# Nanobody substitutions against actin-related protein 2/3 complex subunit 5

Target, actin-related protein 2/3 complex subunit 5: MSKVTLSTEFRKVDVDELDEEKYQDEPEGGDDSDSIASREAEVKKFISGGKNFEALKAALADPPLQTKDEKAKKRNFDIVLDVLTRFKQSDVEEAVNKLNSDQVDVLMKYIYRGFAEPTENSCGILLVWHQFAVASGGVGSIVRVLTSRQTV

Starting nanobody, numbered sequentially rather than by an antibody scheme: EVQLVESGGGLVQPGGSLTLSCAASGFTFSVALMAWYRQAPGKKRELVAGIFSYGDIFYMDSVKGRFTISRDNAKNSVYLQMNSLRAEDTAVYYCARIEQDPRNPLKASISWGQGTLVTVSS

This is the structural model for those sequences.
């Protein structure tokens, strides 16, 4: 019960397999830029292995709530959006129901970000995911997401 | 043909109130996400509030507690009650409809009204 530091094991191996040309500015690639690149590589690895739910969990992990770097946030949002498009519409409800409440709250933040900058290519899949995410999280999730000042 | 017609804009003093209306036609209103966006001069369009058919309502932080979105499915209309208006609320307000494309579930159809001007000035 007192072991609180287990959350970091899943990132170790993927660094060597990352696409390094993505960001080559190491001095300014602080924690946010490196973290997003590692997540993108992990997500791509799961997608190529046909493991869409694992990709979804990886995409929702450690959201970039603390940064004001809008380019990094946009890149991260695009990673999440890509994962959402990988699910057949009939599989979305099951995927949402397997998420815990913290993951659903993060998912809702990305969904509302998508509607803040709506496009015909993003909003279709976002409507599908919103329907099931709201049903899974209920009114409490909506209130928590909408009252949070931290944005993805 | 989808049509969204906004009305209710005008000049109002700081602290005042306005109600915007959007009359909609040409689609199944009761299942669409309806939203208000606004665009101030020289700025990009920003989301103000949205209301889904299944009851979810969301507001941007800057208007929360001051604005209320509602819809009337019998009248195919969406409303924005704006209270405690501030100078930074000055903008053209646009009604939007967002609906999943039935032929491609990964896409949406997005329709915009012509806009109604709200000016908040002393």
């Amino acid at each position: 019960m007192s072991k609180v530091t287990l959350s970091t094991e899943f990132r170790k191996v993927d660094v060597d397999e990352l696409d390094e040309e993505k960001y080559q500015d190491e001095p300014e690639g602080g924690d946010d830029s490196d973290s997003i690149a590692s997540r993108e590589a992990e997500v791509k690895k799961f997608i190529s292995g046909g493991k869409n739910f694992e990709a979804l969990k990886a995409a929702l992990a450690d959201p970039p709530l603390q940064t004001k770097d809008e380019k990094a946030k946009k890149r991260n949002f695009d990673i999440v959006l890509d994962v959402l498009t990988r699910f057949k519409q009939s599989d979305v409800e099951e995927a949402v129901n397997k998420l815990n409440s913290d993951q659903v709250d993060v998912l809702m933040k990305y969904i509302y970000r998508g509607f803040a900058e709506p496009t015909e290519n993003s909003c279709g899949i976002l409507l599908v995911w919103h329907q099931f995410a709201v049903a899974s999280g209920g009114v409490g999730s909506i209130v928590r997401v909408l009252t949070s000042r931290q944005t993805v | 043909e989808v049509q969204l017609v906004e009305s209710g804009g005008g000049l109002v003093q700081p602290g005042g109130s306005l109600t915007l209306s959007c009359a909609a036609s040409g689609f199944t209103f009761s299942v669409a996400l309806m939203a208000w966006y606004r665009q101030a001069p020289g700025k990009k369009r920003e989301l103000v509030a949205g209301i889904f058919s299944y009851g979810d309502i969301f507001y941007m932080d800057s208007v929360k507690g001051r604005f209320t979105i509602s819809r009337d499915n019998a009248k195919n209309s969406v409303y924005l009650q704006m209270n405690s208006l501030r100078a930074e609320d000055t903008a053209v307000y646009y009604c939007a409809r967002i609906e999943q494309d039935p032929r491609n579930p990964l896409k949406a159809s997005i329709s915009w009204g012509q806009g109604t001007l709200v000016t908040v000035s002393s």

All structures and changes in binding are computed predictions, and none is confirmed by measurement.

## CDR1 and CDR2 around target F115 and H130

The first mutant is Y54->W; relative to the starting design, predicted binding deteriorates sharply. Binder Y54, in CDR2, hydrogen-bonds to target H130 and lies against H130 and Q131. Tryptophan is bulkier and has no hydroxyl, so it may fit this helix poorly, although the mutant cannot be placed reliably on the target.

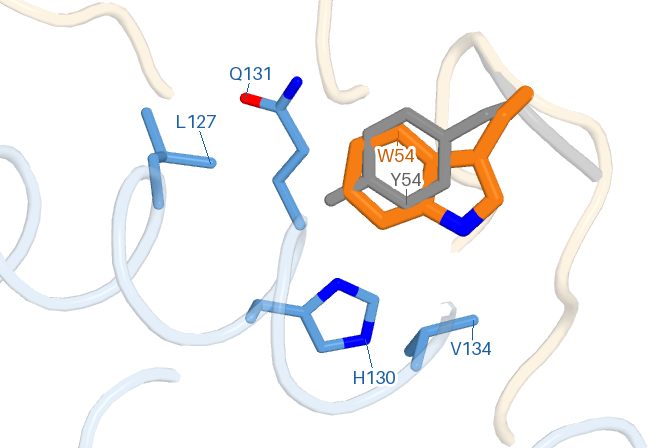
Y54->W laid onto the earlier pose near target L127, H130, Q131 and V134, with the old side chain gray, the new one orange and target residues blue. Throughout, dashed lines are the polar contacts of just the one model drawn; some don't hold up in repeat predictions, and the text doesn't count them.

L33->Y in CDR1 produces much looser modelled binding than the running best. Both side chains touch target F115 and L127, but with tyrosine the binder shifts and its D56 loses contact with target V134. The larger ring probably crowds a hydrophobic patch that leucine already fills.

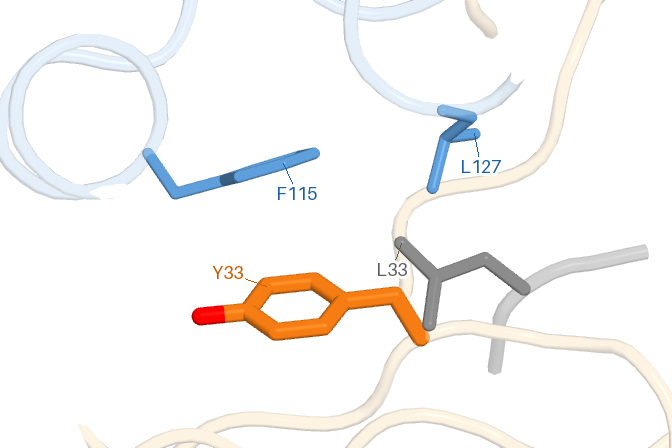
L33->Y beside target F115 and L127.

After F52->Y in CDR2, the binder is expected to show a large loss in affinity. Binder F52 rests against target F115, L127 and H130, whereas the mutant has no dependable pose. The only addition is a hydroxyl, which may lack room or a hydrogen-bond partner in this largely nonpolar spot.

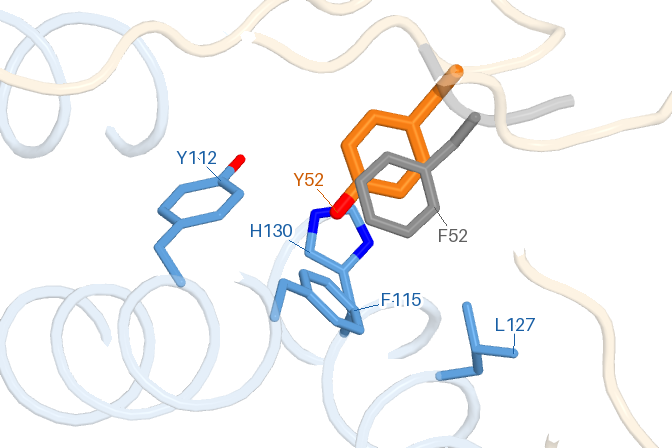
F52->Y with target Y112, F115, L127 and H130.

## CDR3 and the target loop around E120

For the I110->Y mutant, the predicted strength of binding shrinks greatly. Binder I110 lies along target P118, T119 and E120, and tyrosine leaves the binder's placement uncertain. A compact, branched side chain seems to suit this loop better than a long aromatic one.

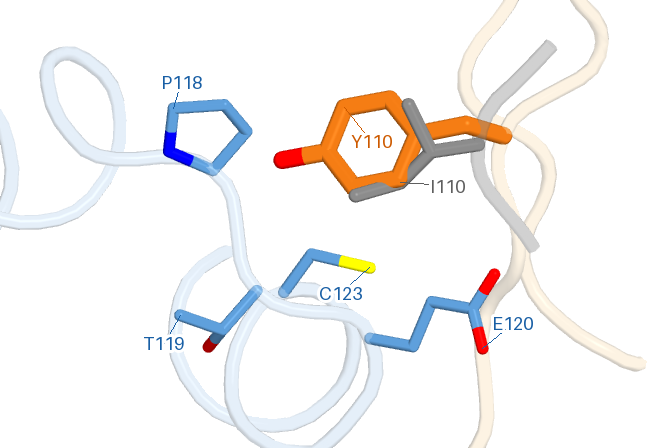
I110->Y with target P118, T119, E120 and C123.

In terms of computed binding, A108->H makes the binder far inferior to the running best. Binder A108 touches target C123 and forms a backbone-to-backbone hydrogen bond with target E120. The mutant gives no trustworthy pose, but such a close approach of two backbones plausibly leaves little space for a ring.

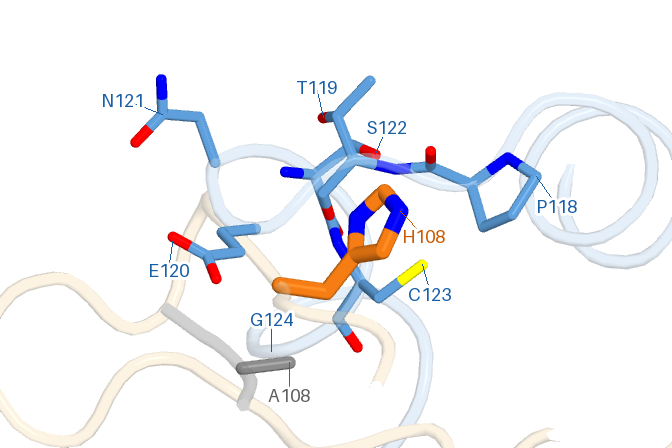
A108->H laid onto the earlier pose, beside target residues P118 through G124.

The S109->R mutant is predicted to associate with the target more readily than the running best, and takes its place. Neither serine nor arginine keeps a steady contact with the target, and a hydrogen bond from binder K64 to the backbone of target L146 disappears. The contacts do not explain the gain.

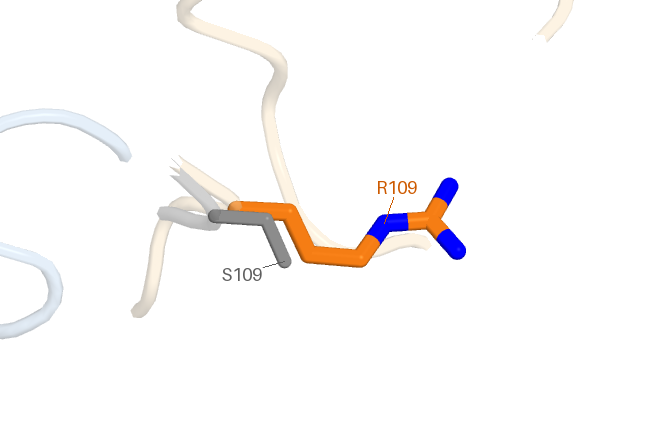
S109->R, with the old binder laid onto the new pose and no target residue close enough to draw.

## CDR1 outside the contact surface

Next is S30->N; relative to the running best, predicted binding improves, and N30 is carried forward with R109. Both side chains are small and polar, and neither touches the target consistently, so the cause is again unclear.

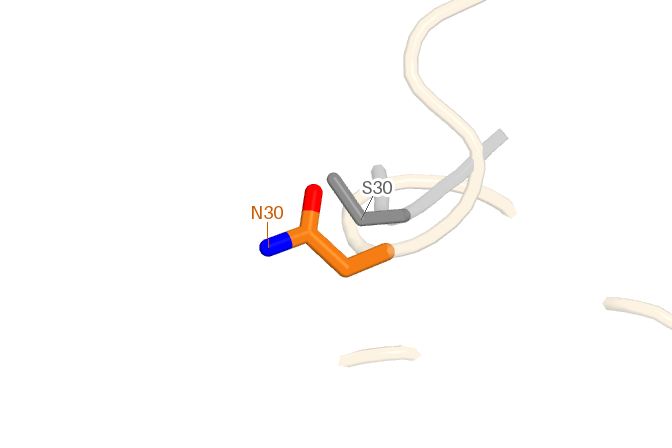
S30->N, with no target residue near enough to show.

## CDR3 at target T85 and I125

L106->S produces far looser computed binding than the running best. Binder L106 sits against target T85 and I125, while the serine mutant has no well-defined placement. A short polar side chain presumably cannot replace the hydrophobic surface that leucine offers.

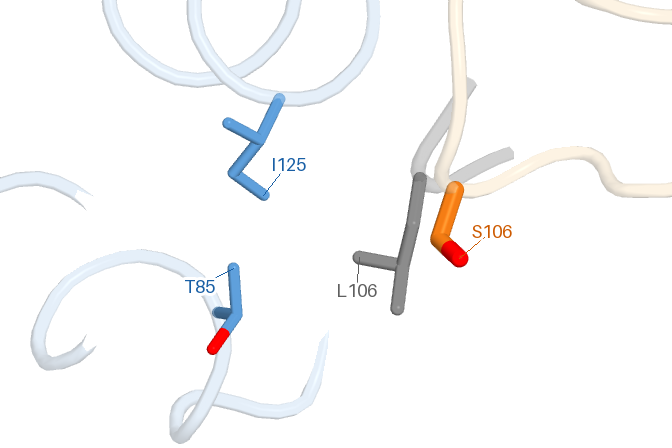
L106->S laid onto the earlier pose, near target T85 and I125.

## CDR2 at target H130 and Q131

After Y54->M, the binder is expected to lose affinity relative to the running best. Methionine only grazes target H130, giving up tyrosine's hydrogen bond and its contact with Q131. Nearby, binder F52 gains contact with target Y112, and binder D56 gains hydrogen bonds to Y112 and H130. However, binder L47, D56 and F58 lose target F115, V134 and L146, respectively. The new contacts apparently do not repay these losses.

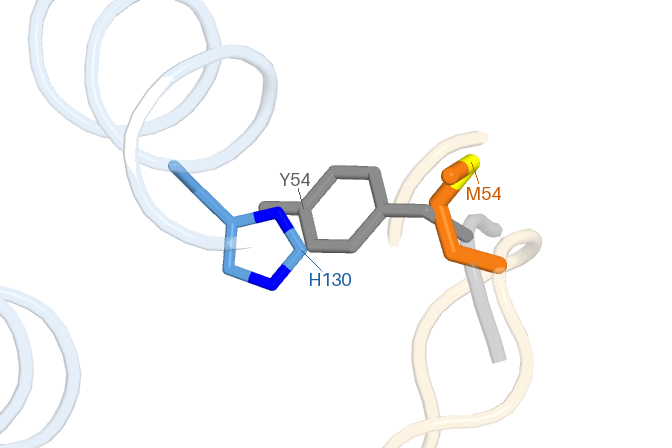
Y54->M beside target H130, with the old binder laid onto the new pose.

For the Y54->R mutant, modelled binding strength falls steeply. Arginine still reaches target Q131 but loses H130, and binder L47, D56 and M60 part from target F115, V134 and L146, respectively. Taken with tryptophan and methionine, this suggests that the site favors tyrosine's particular combination of ring size and hydroxyl.

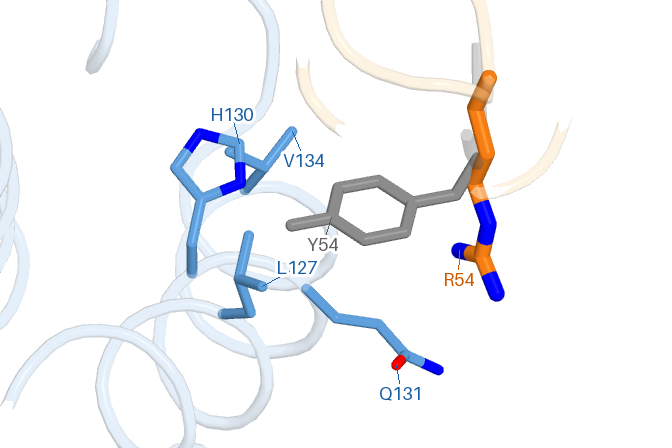
Y54->R with target L127, H130, Q131 and V134.

## CDR3 at target P118 through C123

In terms of binding the target, A108->N is predicted to leave the binder far inferior to the running best. The binder adopts a different pose, in which N108 keeps neither the backbone bond to target E120 nor the contact with C123. Even a modest increase in size may be too much here.

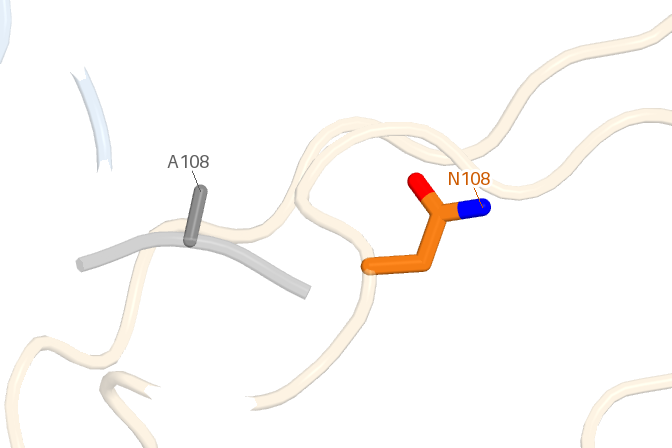
A108->N, with the old binder laid onto the new pose and no target residue within drawing range.

With A108->D, predicted binding deteriorates relative to the running best, though less severely. The pose again differs, and aspartate has no lasting target contact in place of alanine's. Histidine, asparagine and aspartate are all larger and more polar than alanine, so size or polarity is a likelier shared cause than charge.

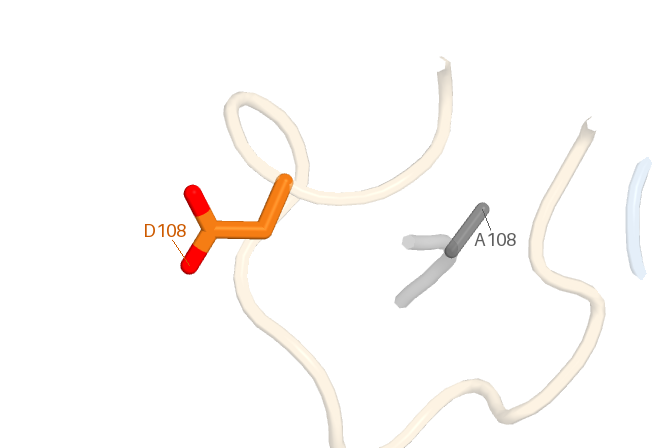
A108->D, with the old binder laid onto the new pose and no target residue close enough to show.

I110->F produces much looser modelled binding than the running best. Isoleucine's fit along target P118, T119 and E120 gives way to an uncertain pose. Since phenylalanine fares poorly just as tyrosine does, the likely problem is the aromatic ring rather than the hydroxyl.

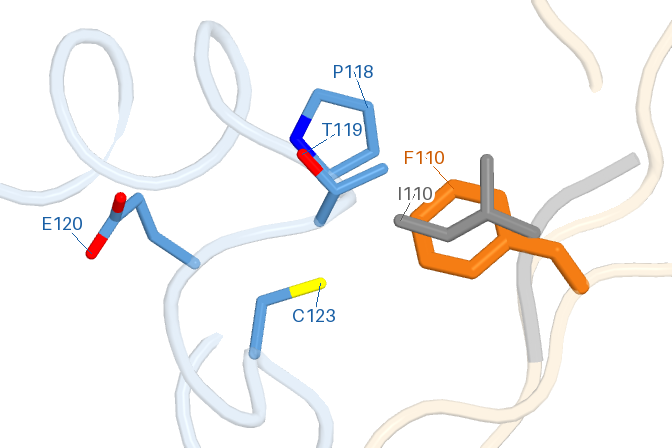
I110->F with target P118, T119, E120 and C123.

## CDR2 around target V134 and L146

After D56->T, the binder shows a predicted gain in affinity and becomes the running best. In the preceding best, binder D56 contacts only target V134, while threonine lightly brushes H130, V134 and I142. Binder Y54 gains a hydrogen bond to the backbone of target Q131, although binder P105 and L106 lose target Q89 and I125, respectively. Removing a charge beside nonpolar V134 and I142 may help, as may the added bond.

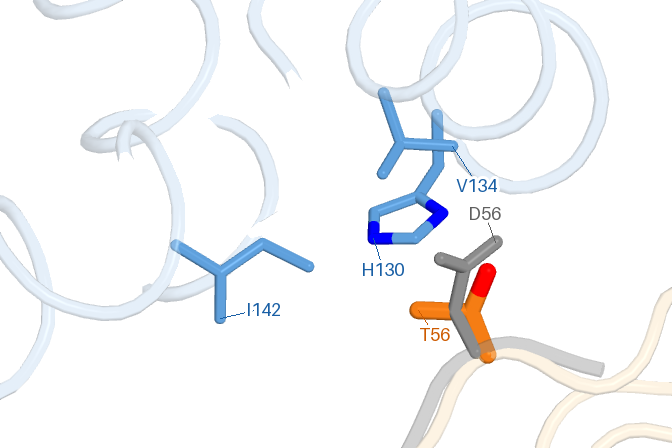
D56->T with target H130, V134 and I142.

For the F58->N mutant, the computed strength of binding shrinks greatly. Asparagine touches target Y112 and L146, as phenylalanine does, but the binder shifts and its framework residues L47 and M60 lose target A116 and L146, respectively. A small amide probably cannot seat this side of the binder as a broad hydrophobic ring does.

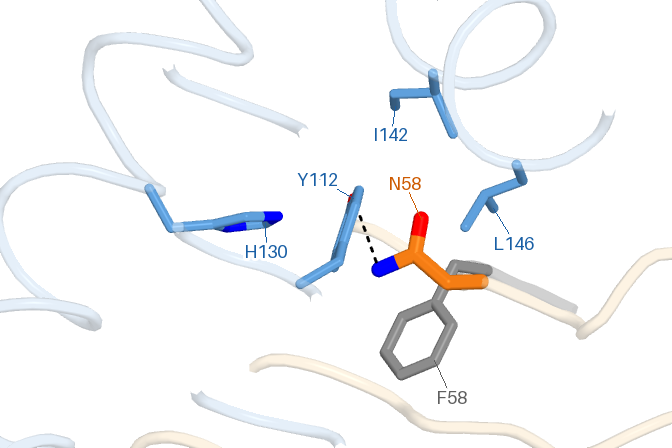
F58->N with target Y112, H130, I142 and L146.

## The whole interface

The overall best design carries S30->N, D56->T and S109->R. It is predicted to bind far better than the start, and its interface is modelled with confidence.

Final sequence: EVQLVESGGGLVQPGGSLTLSCAASGFTFNVALMAWYRQAPGKKRELVAGIFSYGTIFYMDSVKGRFTISRDNAKNSVYLQMNSLRAEDTAVYYCARIEQDPRNPLKARISWGQGTLVTVSS

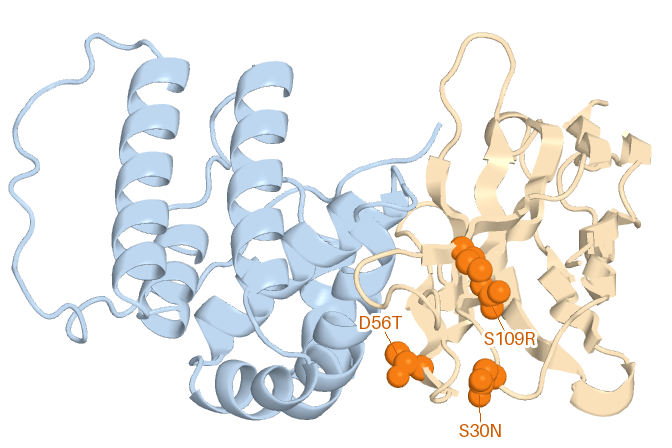
The final complex, with the target pale blue, the binder pale orange and binder side chains N30, T56 and R109 as orange spheres.

On the target's helices, the predictions favor closely fitted hydrophobic side chains: binder L33 on target F115, binder F52 on F115, L127 and H130, and binder F58 on Y112 and L146. They favor tyrosine at binder position 54, hydrogen-bonded to target H130 and Q131, and neutral threonine over aspartate at 56.

In CDR3, they favor a small alanine at 108, whose backbone pairs with target E120, a branched isoleucine at 110 along target P118 to E120, and leucine at 106 against target T85. Binder framework residues also take part, though no mutant tests them: Y37 and W112 meet target P118, L47 meets F115 and A116, and K44 forms a salt bridge with E117. Binder N30 and R109 are favored without any steady target contact.

The predictions argue against tyrosine at binder positions 33 and 52, replacing Y54, larger polar residues at 108, aromatic rings at 110, and small polar residues at 58 and 106.